# Side-chain variants of a minibinder against a DMP19 domain protein

The binder covers a largely helical surface of the DNA mimic protein DMP19 C-terminal domain-containing protein from Bacteroidota, where acidic side chains lie among asparagines, tyrosines, an arginine and a methionine. All structures and effects on binding described here are computed, and none has been measured.

Target sequence: MKKLLLFISSLFFANANAQSEFDLEKTLKIERRDMIVMEIDTYLNEKSNYGENIEKLNSSQQTFLFVENLEREMNNGGFNQFYFNSSGDFSQETVNALLVIGAKKTAEIVKKANSEFKNGIVSKDRTERQTELELIEKNAEENWNKCDSEFYEYKDDLTELLIAFVIKNKTEFKK

Starting binder, 65 residues: MRFRSPEEAAERFRELLAELDEPEDFDLEELREAAEGLGDGSPEASTLVLSGFARIWKLIRRKRR

Structure prediction before any mutation:
């Protein structure tokens, strides 16, 4: 564990500037399938300033980013972290994004987690959402723990669904 | 320390994943705490590290089922 943490810490100073020329065809040839997703995710985050400029992405690129924002937050801190951070600005769009790539089981999980918010509507205003989160999180804890556990089963292969979606929409990911 | 290119960053994470042939050696709670601590860095570094941790977490959870 110390070696892994020291290695990860050294990457903090990494200038992972994915704005060097992005090449989709080269990226799709990467042997490790999860590295394909990581490379595209890095590019889209750089292009959108980590979601602050989502309008710089087209619909297909936004779909990809919403799914990867969910995956990144969920694996690190579950739905509580997902709603607390900027990923939560797009909680509704994330359900739709999962449906678009064919991740129906995962879309249902996110929809169940969203239902803890009033009327199932997750506010796009981060301050408003964080205030509501503080009020509901104790009552939501049991459902969110169950939703987290279901998500971690990965009944949808998000890596392969994302890659297939990119291949189907190559023109959109060359921009 | 900074990566010189996206390819170098991808290679370093590929090397990390290769070292996880035995993911049972990693404590899931320690990984979560590390990822939380690293998530507050610069956008570039935080995203790269958290994406790497997310993939490590995914692999570890799959092997422990």
């Amino acid at each position: 564990m110390k070696k892994l943490l020291l290695f990860i810490s050294s990457l903090f100073f990494a200038n992972a500037n994915a704005q060097s020329e992005f090449d989709l065809e080269k990226t799709l040839k990467i042997e490790r399938r999860d590295m394909i997703v990581m490379e595209i995710d890095t590019y889209l985050n750089e292009k959108s300033n980590y979601g602050e400029n989502i309008e710089k992405l087209n619909s297909s690129q936004q779909t990809f980013l919403f799914v990867e924002n969910l995956e990144r937050e969920m694996n690190n801190g579950g739905f509580n972290q997902f709603y607390f951070n900027s990923s939560g600005d797009f909680s509704q769009e994330t359900v739709n994004a999962l449906l678009v790539i064919g991740a129906k089981k995962t879309a249902e999980i996110v929809k169940k987690a969203n239902s803890e918010f009033k009327n199932g509507i997750v506010s796009k205003d981060r301050t408003e959402r964080q205030t509501e989160l503080e009020l509901i999180e104790k009552n939501a804890e049991e459902n969110w723990n169950k939703c987290d556990s279901e998500f971690y089963e990965y009944k949808d292969d998000l890596t392969e669904l994302l890659i297939a979606f990119v291949i189907k929409n190559k023109t959109e990911f060359k921009k | 320390m900074r990566f010189r290119s996206p390819e170098e960053a991808a290679e370093r994470f590929r090397e990390l994943l290769a070292e996880l042939d035995e993911p049972e050696d990693f404590d899931l709670e320690e990984l979560r705490e590390a990822a939380e601590g690293l998530g507050d860095g610069s956008p570039e570094a935080s995203t790269l590290v958290l994406s790497g941790f997310a993939r490590i977490w995914k692999l570890i959870r799959r092997k422990r089922r």

The starting design engages mainly through its helix 3, which runs from target Tyr50, past Arg72 and Asn75, toward Tyr152. Each variant is made from the current lead, initially this design, and compared with it.

## E36T

Binder Glu36 lies in a loop and has no steady contact with the target. Threonine here gives a predicted loss, and the variant cannot be placed confidently on the target. The contacts do not explain the result.

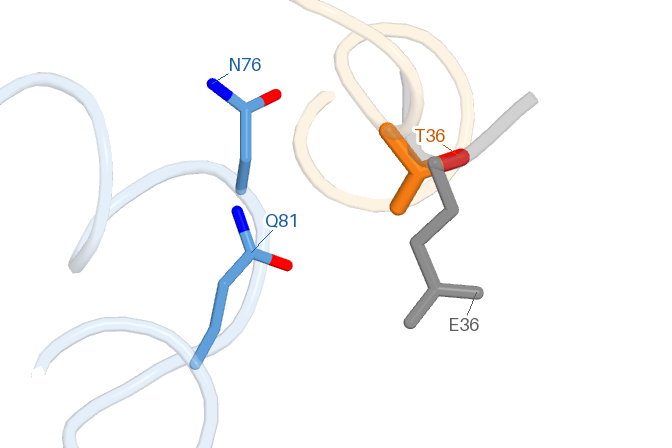
E36T near target Asn76 and Gln81, with the old side chain in gray, the new one in orange and target residues in blue. Throughout, dashed lines are the polar contacts of just the one model drawn; a bond that most other predictions lack is treated as absent in the text.

## A9R

Ala9, in binder helix 1, likewise lacks a steady partner on the target. The arginine variant comes out behind in the prediction, with no reliable binding mode. A long, charged side chain may disturb the binder's own packing.

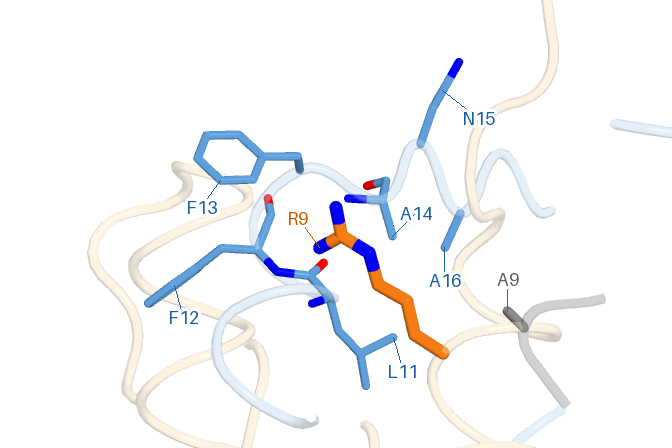
A9R beside the target stretch from Leu11 to Ala16.

## L17F

Leu17 of binder helix 1 only grazes target Arg32. Its replacement by phenylalanine is computed to be unfavorable and leaves the complex uncertain. Both residues are hydrophobic, so the size or shape of the ring is the likelier difficulty.

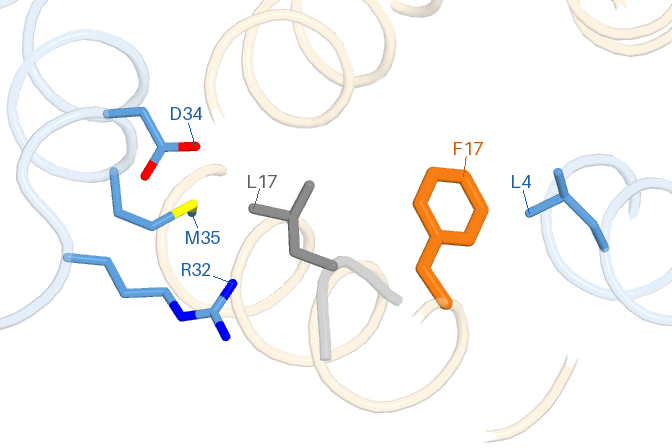
L17F with target Leu4, Arg32, Asp34 and Met35.

## D27N

This mutation neutralizes Asp27, a binder loop residue without a lasting target contact. The result is a predicted gain, and the variant becomes the current lead.

Asn27 makes no steady contact either, but the binder shifts and its N-terminus engages. Binder Met1 rests against target Asn69, the backbone of binder Arg2 hydrogen-bonds to target Asn85, and binder Arg4 bonds to target Asn80. The effect appears indirect, perhaps because shedding a negative charge suits an acidic target.

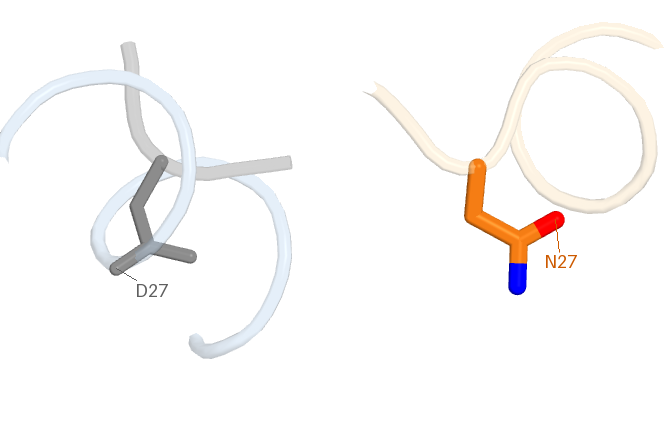
D27N, with no target residue close enough to be drawn.

## A54I

Binder Ala54, in helix 3, sits against target Arg72. Isoleucine brings a large predicted loss, and no dependable arrangement of the two chains emerges. A methyl group lets a helix approach closely, whereas a bulkier, β-branched side chain probably holds it away.

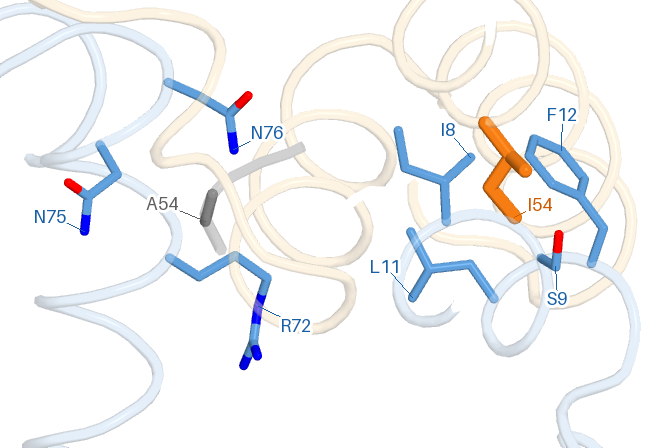
A54I with target residues including Arg72, Asn75 and Asn76.

## R4K

In the current lead, binder loop residue Arg4 hydrogen-bonds to target Asn80 and lies against target Phe84. The lysine variant falls far behind in the prediction, and its placement is unresolved. Since the charge is conserved, the flat guanidinium group, which can stack on a ring while donating hydrogen bonds, may be what matters.

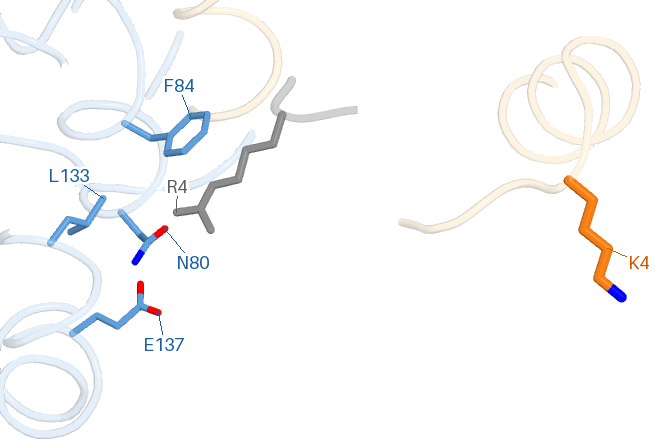
R4K with target Asn80, Phe84, Leu133 and Glu137.

## L59E

Leu59 in binder helix 3 makes a hydrophobic contact with target Leu4. Glutamate is computed to be strongly unfavorable, and the complex is poorly defined. A carboxylate is costly to remove from water and would likely suit neither this contact nor the binder's own nonpolar packing.

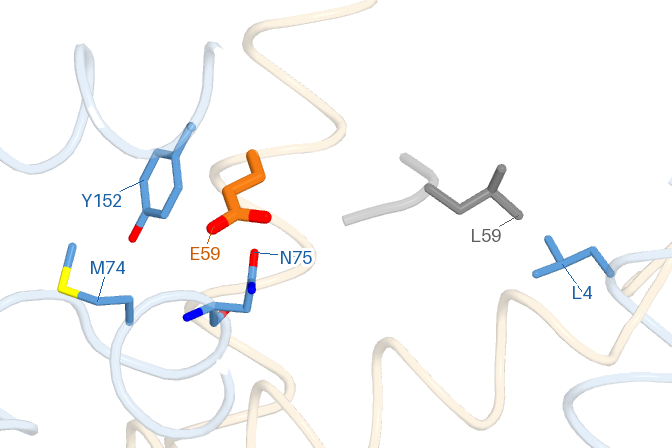
L59E with target Leu4, Met74, Asn75 and Tyr152.

## L50A

Binder Leu50, in helix 3, nestles against target Arg72 and Asn76, and its backbone hydrogen-bonds to the latter. Trimming it to alanine causes a large predicted loss, with no trustworthy docking. Alanine retains the backbone groups, which points to the missing side-chain packing as the cause.

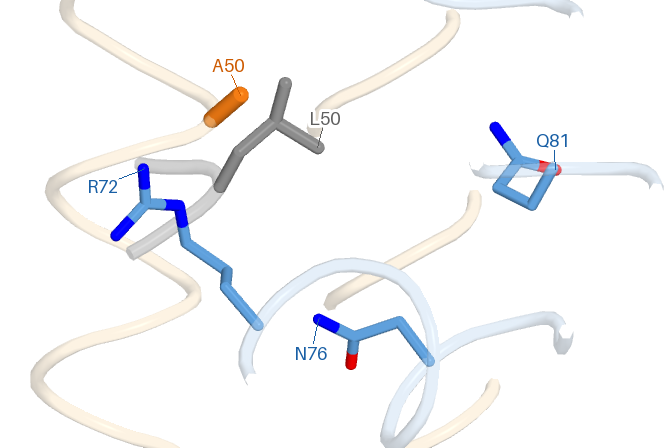
L50A with target Arg72, Asn76 and Gln81.

## L50N on the D27N background

The same binder leucine, in contact with target Arg72 and Asn76, now becomes asparagine. This variant also comes out far behind in the prediction and has no settled position. Asparagine is branched like leucine but polar, suggesting that the site needs nonpolar surface as well as bulk.

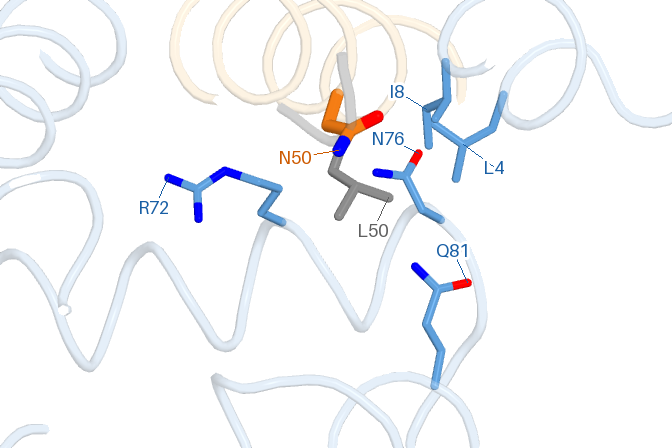
L50N with target Leu4, Ile8, Arg72, Asn76 and Gln81.

## F3Y

Phe3, in the binder's N-terminal loop, leans on target Gln81. Tyrosine, which adds a hydroxyl, gives a large predicted loss. The binding mode becomes uncertain, possibly because the hydroxyl finds neither room nor a hydrogen-bond partner.

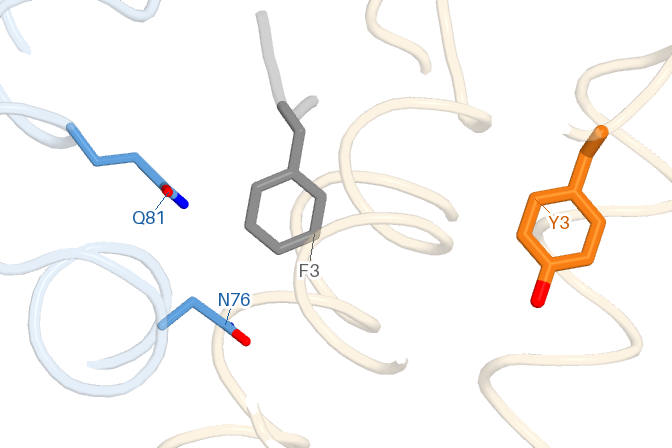
F3Y with target Asn76 and Gln81.

## F53N

Phe53 of binder helix 3 has only a glancing contact with target Asn76. Asparagine is computed to be unfavorable, and the binder is no longer placed reliably. So marginal a contact explains little, and the ring may instead support the binder's fold.

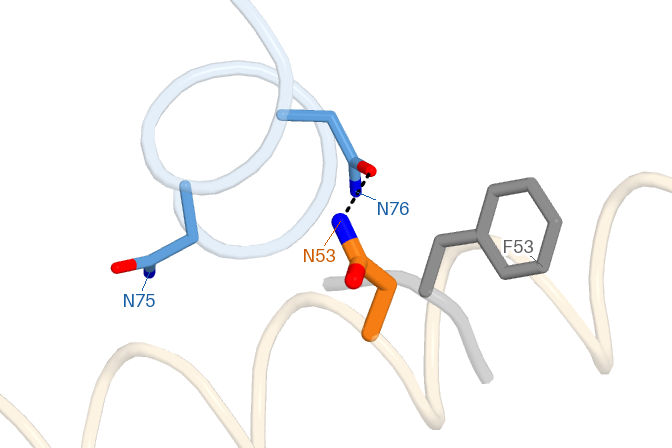
F53N with target Asn75 and Asn76.

## L20G

Binder Leu20 lies in the loop after helix 1 and just brushes target Leu4. Removing its side chain yields a large predicted gain, and L20G joins D27N in the current lead.

The binder shifts again. The backbones of its Gly20 and Ala18 hydrogen-bond to target Arg32, and its Trp57 gains packing and a hydrogen bond with target Asn76. Binder Met1, Arg2 and Phe3 give up their respective contacts with target Asn69, Asn85 and Gln81. Glycine allows backbone angles that leucine disfavors, which plausibly lets the loop turn its carbonyls toward the arginine.

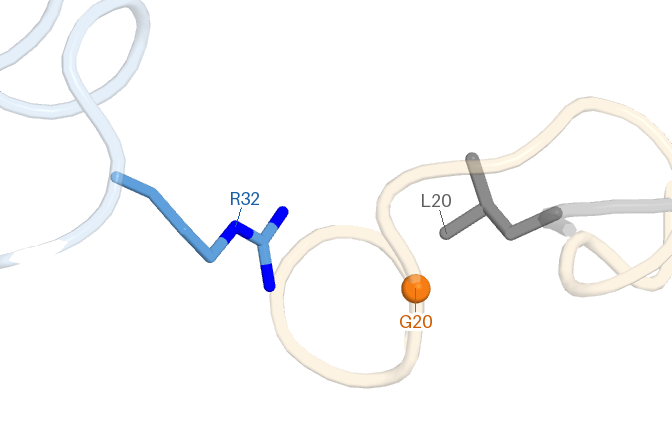
L20G with target Arg32.

## S51L

Ser51 in binder helix 3 forms a hydrogen bond with target Arg72. With leucine, the design drops far behind in the prediction and lacks a well-defined complex. Leucine cannot make that bond and probably crowds a closely fitted part of the interface.

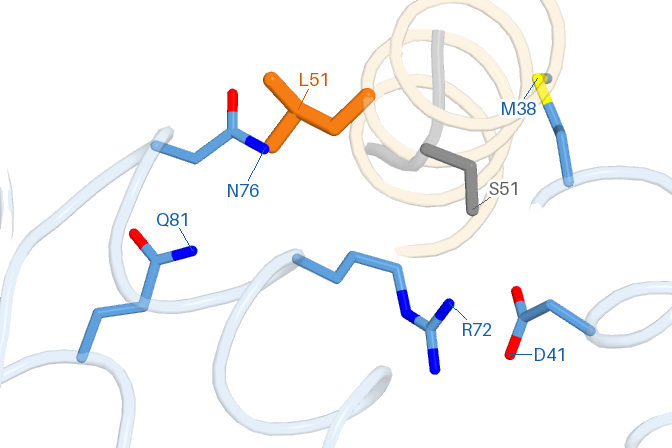
S51L with target residues including Met38, Asp41 and Arg72.

## E44I

Binder Glu44, near the start of helix 3, lies against target Tyr50. Isoleucine is computed to be strongly unfavorable.

Ile44 still touches that tyrosine, but other contacts rearrange. Binder Thr47 trades target Arg72 for Asn45, and binder Trp57 loses its hydrogen bond to target Asn76. Binder Leu17 and Arg61 gain packing with target Met38 and Asn75, respectively. These mixed changes do not clearly explain the size of the effect, though glutamate generally suits the exposed first turn of a helix better than isoleucine does.

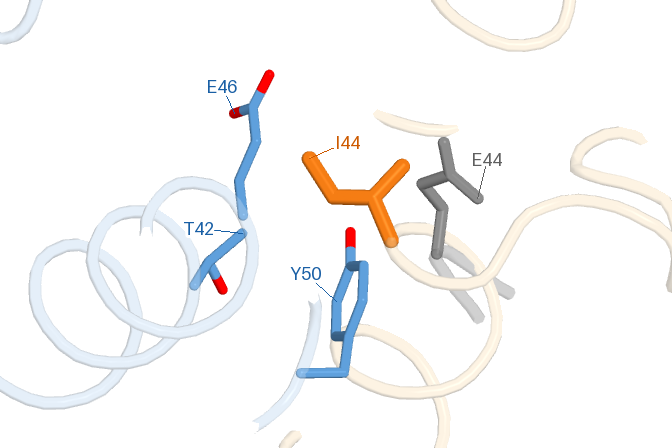
E44I with target Thr42, Glu46 and Tyr50.

## L50N on the D27N/L20G background

In the current lead, binder Leu50 still contacts target Arg72 and Asn76. Asparagine again produces a large predicted loss.

This time the contacts can be read. Asn50 keeps the packing with target Arg72 and the backbone hydrogen bond to target Asn76, but no longer packs against the latter. Binder Thr47 loses target Arg72 and binder Trp57 loses its bond to target Asn76, while binder Arg61 gains packing with target Asn75. The backbone bond apparently cannot stand in for leucine's nonpolar fit.

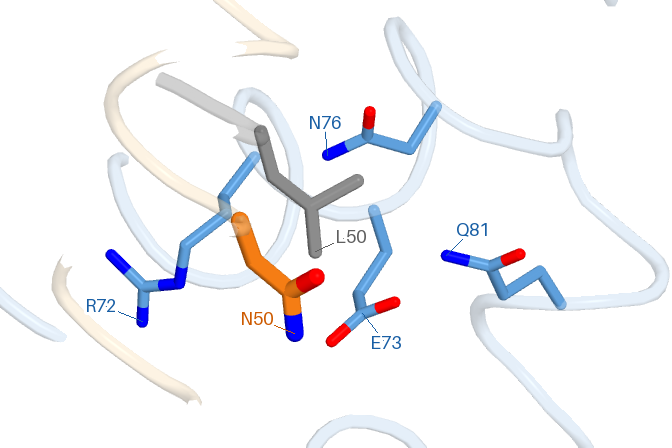
L50N with target Arg72, Glu73, Asn76 and Gln81.

## L48A

Leu48, in binder helix 3, scarcely reaches target Met38. The alanine variant comes out far behind in the prediction, with its orientation in doubt. The target contact seems too slight to account for this, and the leucine may brace helix 3 against the rest of the binder.

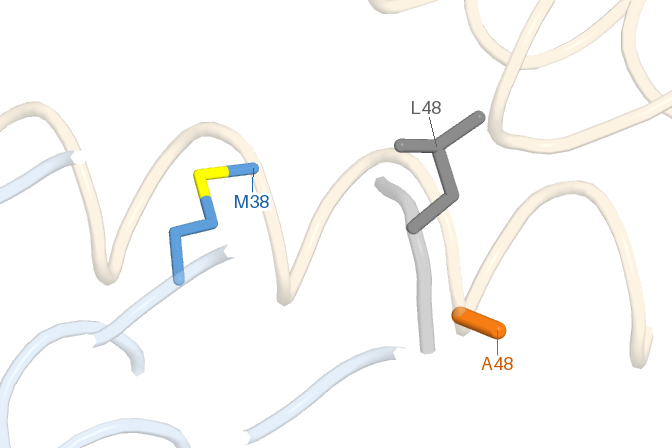
L48A with target Met38.

## W57Q

Binder Trp57, in helix 3, covers target Asn75 and Asn76 and hydrogen-bonds to the latter. Glutamine is computed to be favorable and is carried forward in the current lead.

Gln57 keeps a bond to target Asn76 and adds one to the backbone of target Asn75. Binder Arg14 gains a salt bridge with target Glu39, and the backbone of binder Leu17 bonds to target Arg32. Binder Arg55 switches its salt bridge from target Asp34 to Glu68, while binder Pro43 leaves target Tyr50. A flexible amide that both donates and accepts hydrogen bonds probably matches this polar patch better than an indole, although the distant changes may also contribute.

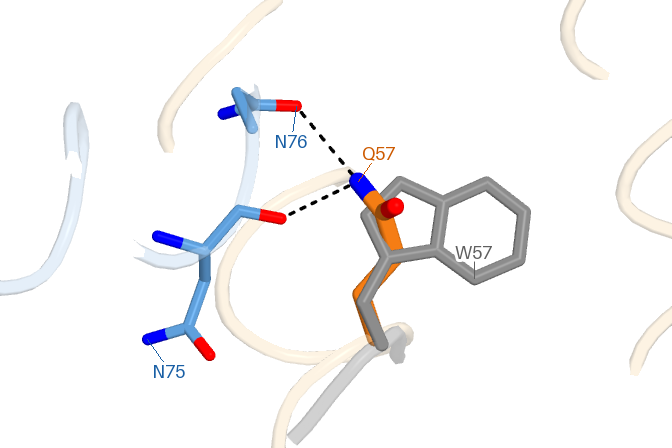
W57Q with target Asn75 and Asn76.

## R55M

Arg55 of binder helix 3 lies along target Val37 and Met38 and pairs with target Glu68. Methionine leads to a predicted loss.

Met55 packs against target Asp34, Met35 and Met38 but cannot form the salt bridge. Binder Gln57 also loses its hydrogen bonds to target Asn75 and Asn76, as does binder Arg65 to the backbone of target Glu153. Arginine seems to serve twice here, with its stem on a nonpolar patch and its tip on a carboxylate.

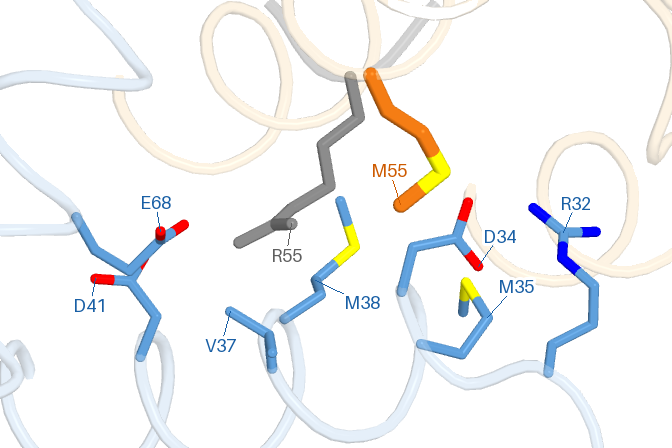
R55M with target residues including Asp34, Met35, Val37, Met38 and Glu68.

## R61K

Binder Arg61, late in helix 3, hydrogen-bonds to both the side chain and backbone of target Asn75 and rests on target Tyr152. Lysine comes out behind in the prediction.

Lys61 keeps the bond to the backbone and the tyrosine contact but loses the bond to the asparagine side chain. Binder Gln57 now packs against target Asn75 and no longer bonds to either asparagine. The broader guanidinium group likely sustains a network that a single ammonium group cannot.

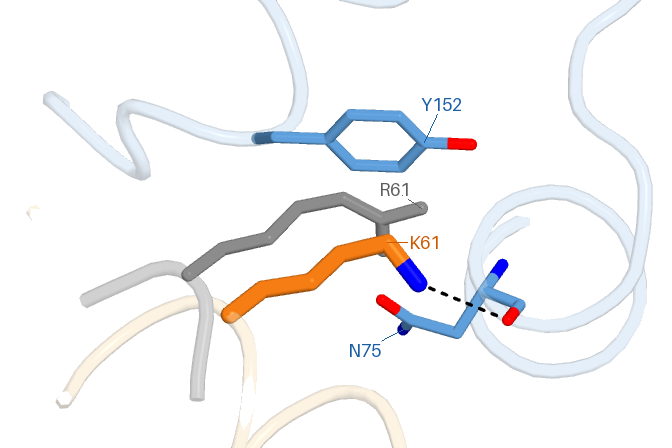
R61K with target Asn75 and Tyr152.

## The design carrying D27N, L20G and W57Q

The best design overall combines these three mutations and shows a large predicted gain over the start, with a confidently modelled interface.

Final sequence: MRFRSPEEAAERFRELLAEGDEPEDFNLEELREAAEGLGDGSPEASTLVLSGFARIQKLIRRKRR

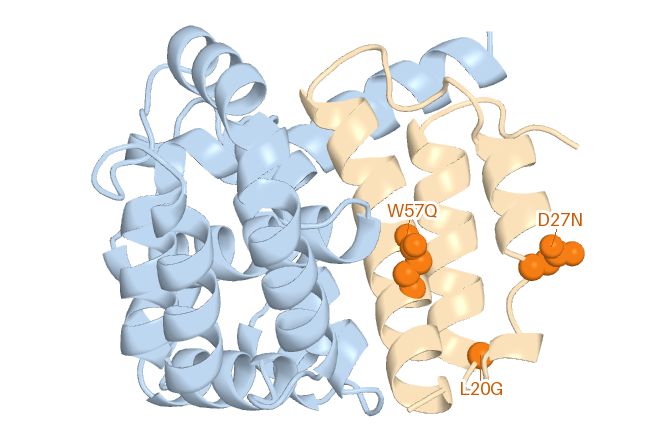
The whole final complex, with the target in pale blue, the binder in pale orange and the side chains that differ from the start as orange spheres.

## What the target wants from a binder

The predictions favor a helix fitted closely against target Arg72, Asn75 and Asn76. On the binder, this means nonpolar leucine at 50, a small hydrogen-bonding residue at 51, a small side chain at 54 and glutamine in preference to tryptophan at 57.

Basic residues surround this center. Binder Arg55 pairs with target Glu68, and binder Arg61 holds target Asn75. Binder Arg14 and Lys58 form modelled salt bridges with target Glu39 and Glu71, although no variant tests them. Glycine is favored at binder position 20, where the nearby backbone meets target Arg32, as is asparagine over aspartate at binder position 27.

The predictions disfavor added bulk at binder positions 51 and 54, a shortened or polar residue at 50, isoleucine for Glu44 and methionine for Arg55. Seemingly conservative exchanges, such as lysine for a hydrogen-bonding arginine, also carry a predicted cost. Binder Leu17, Leu48, Phe53 and Leu59 are best retained, since even hydrophobic residues with little target contact may hold the binding helix in place.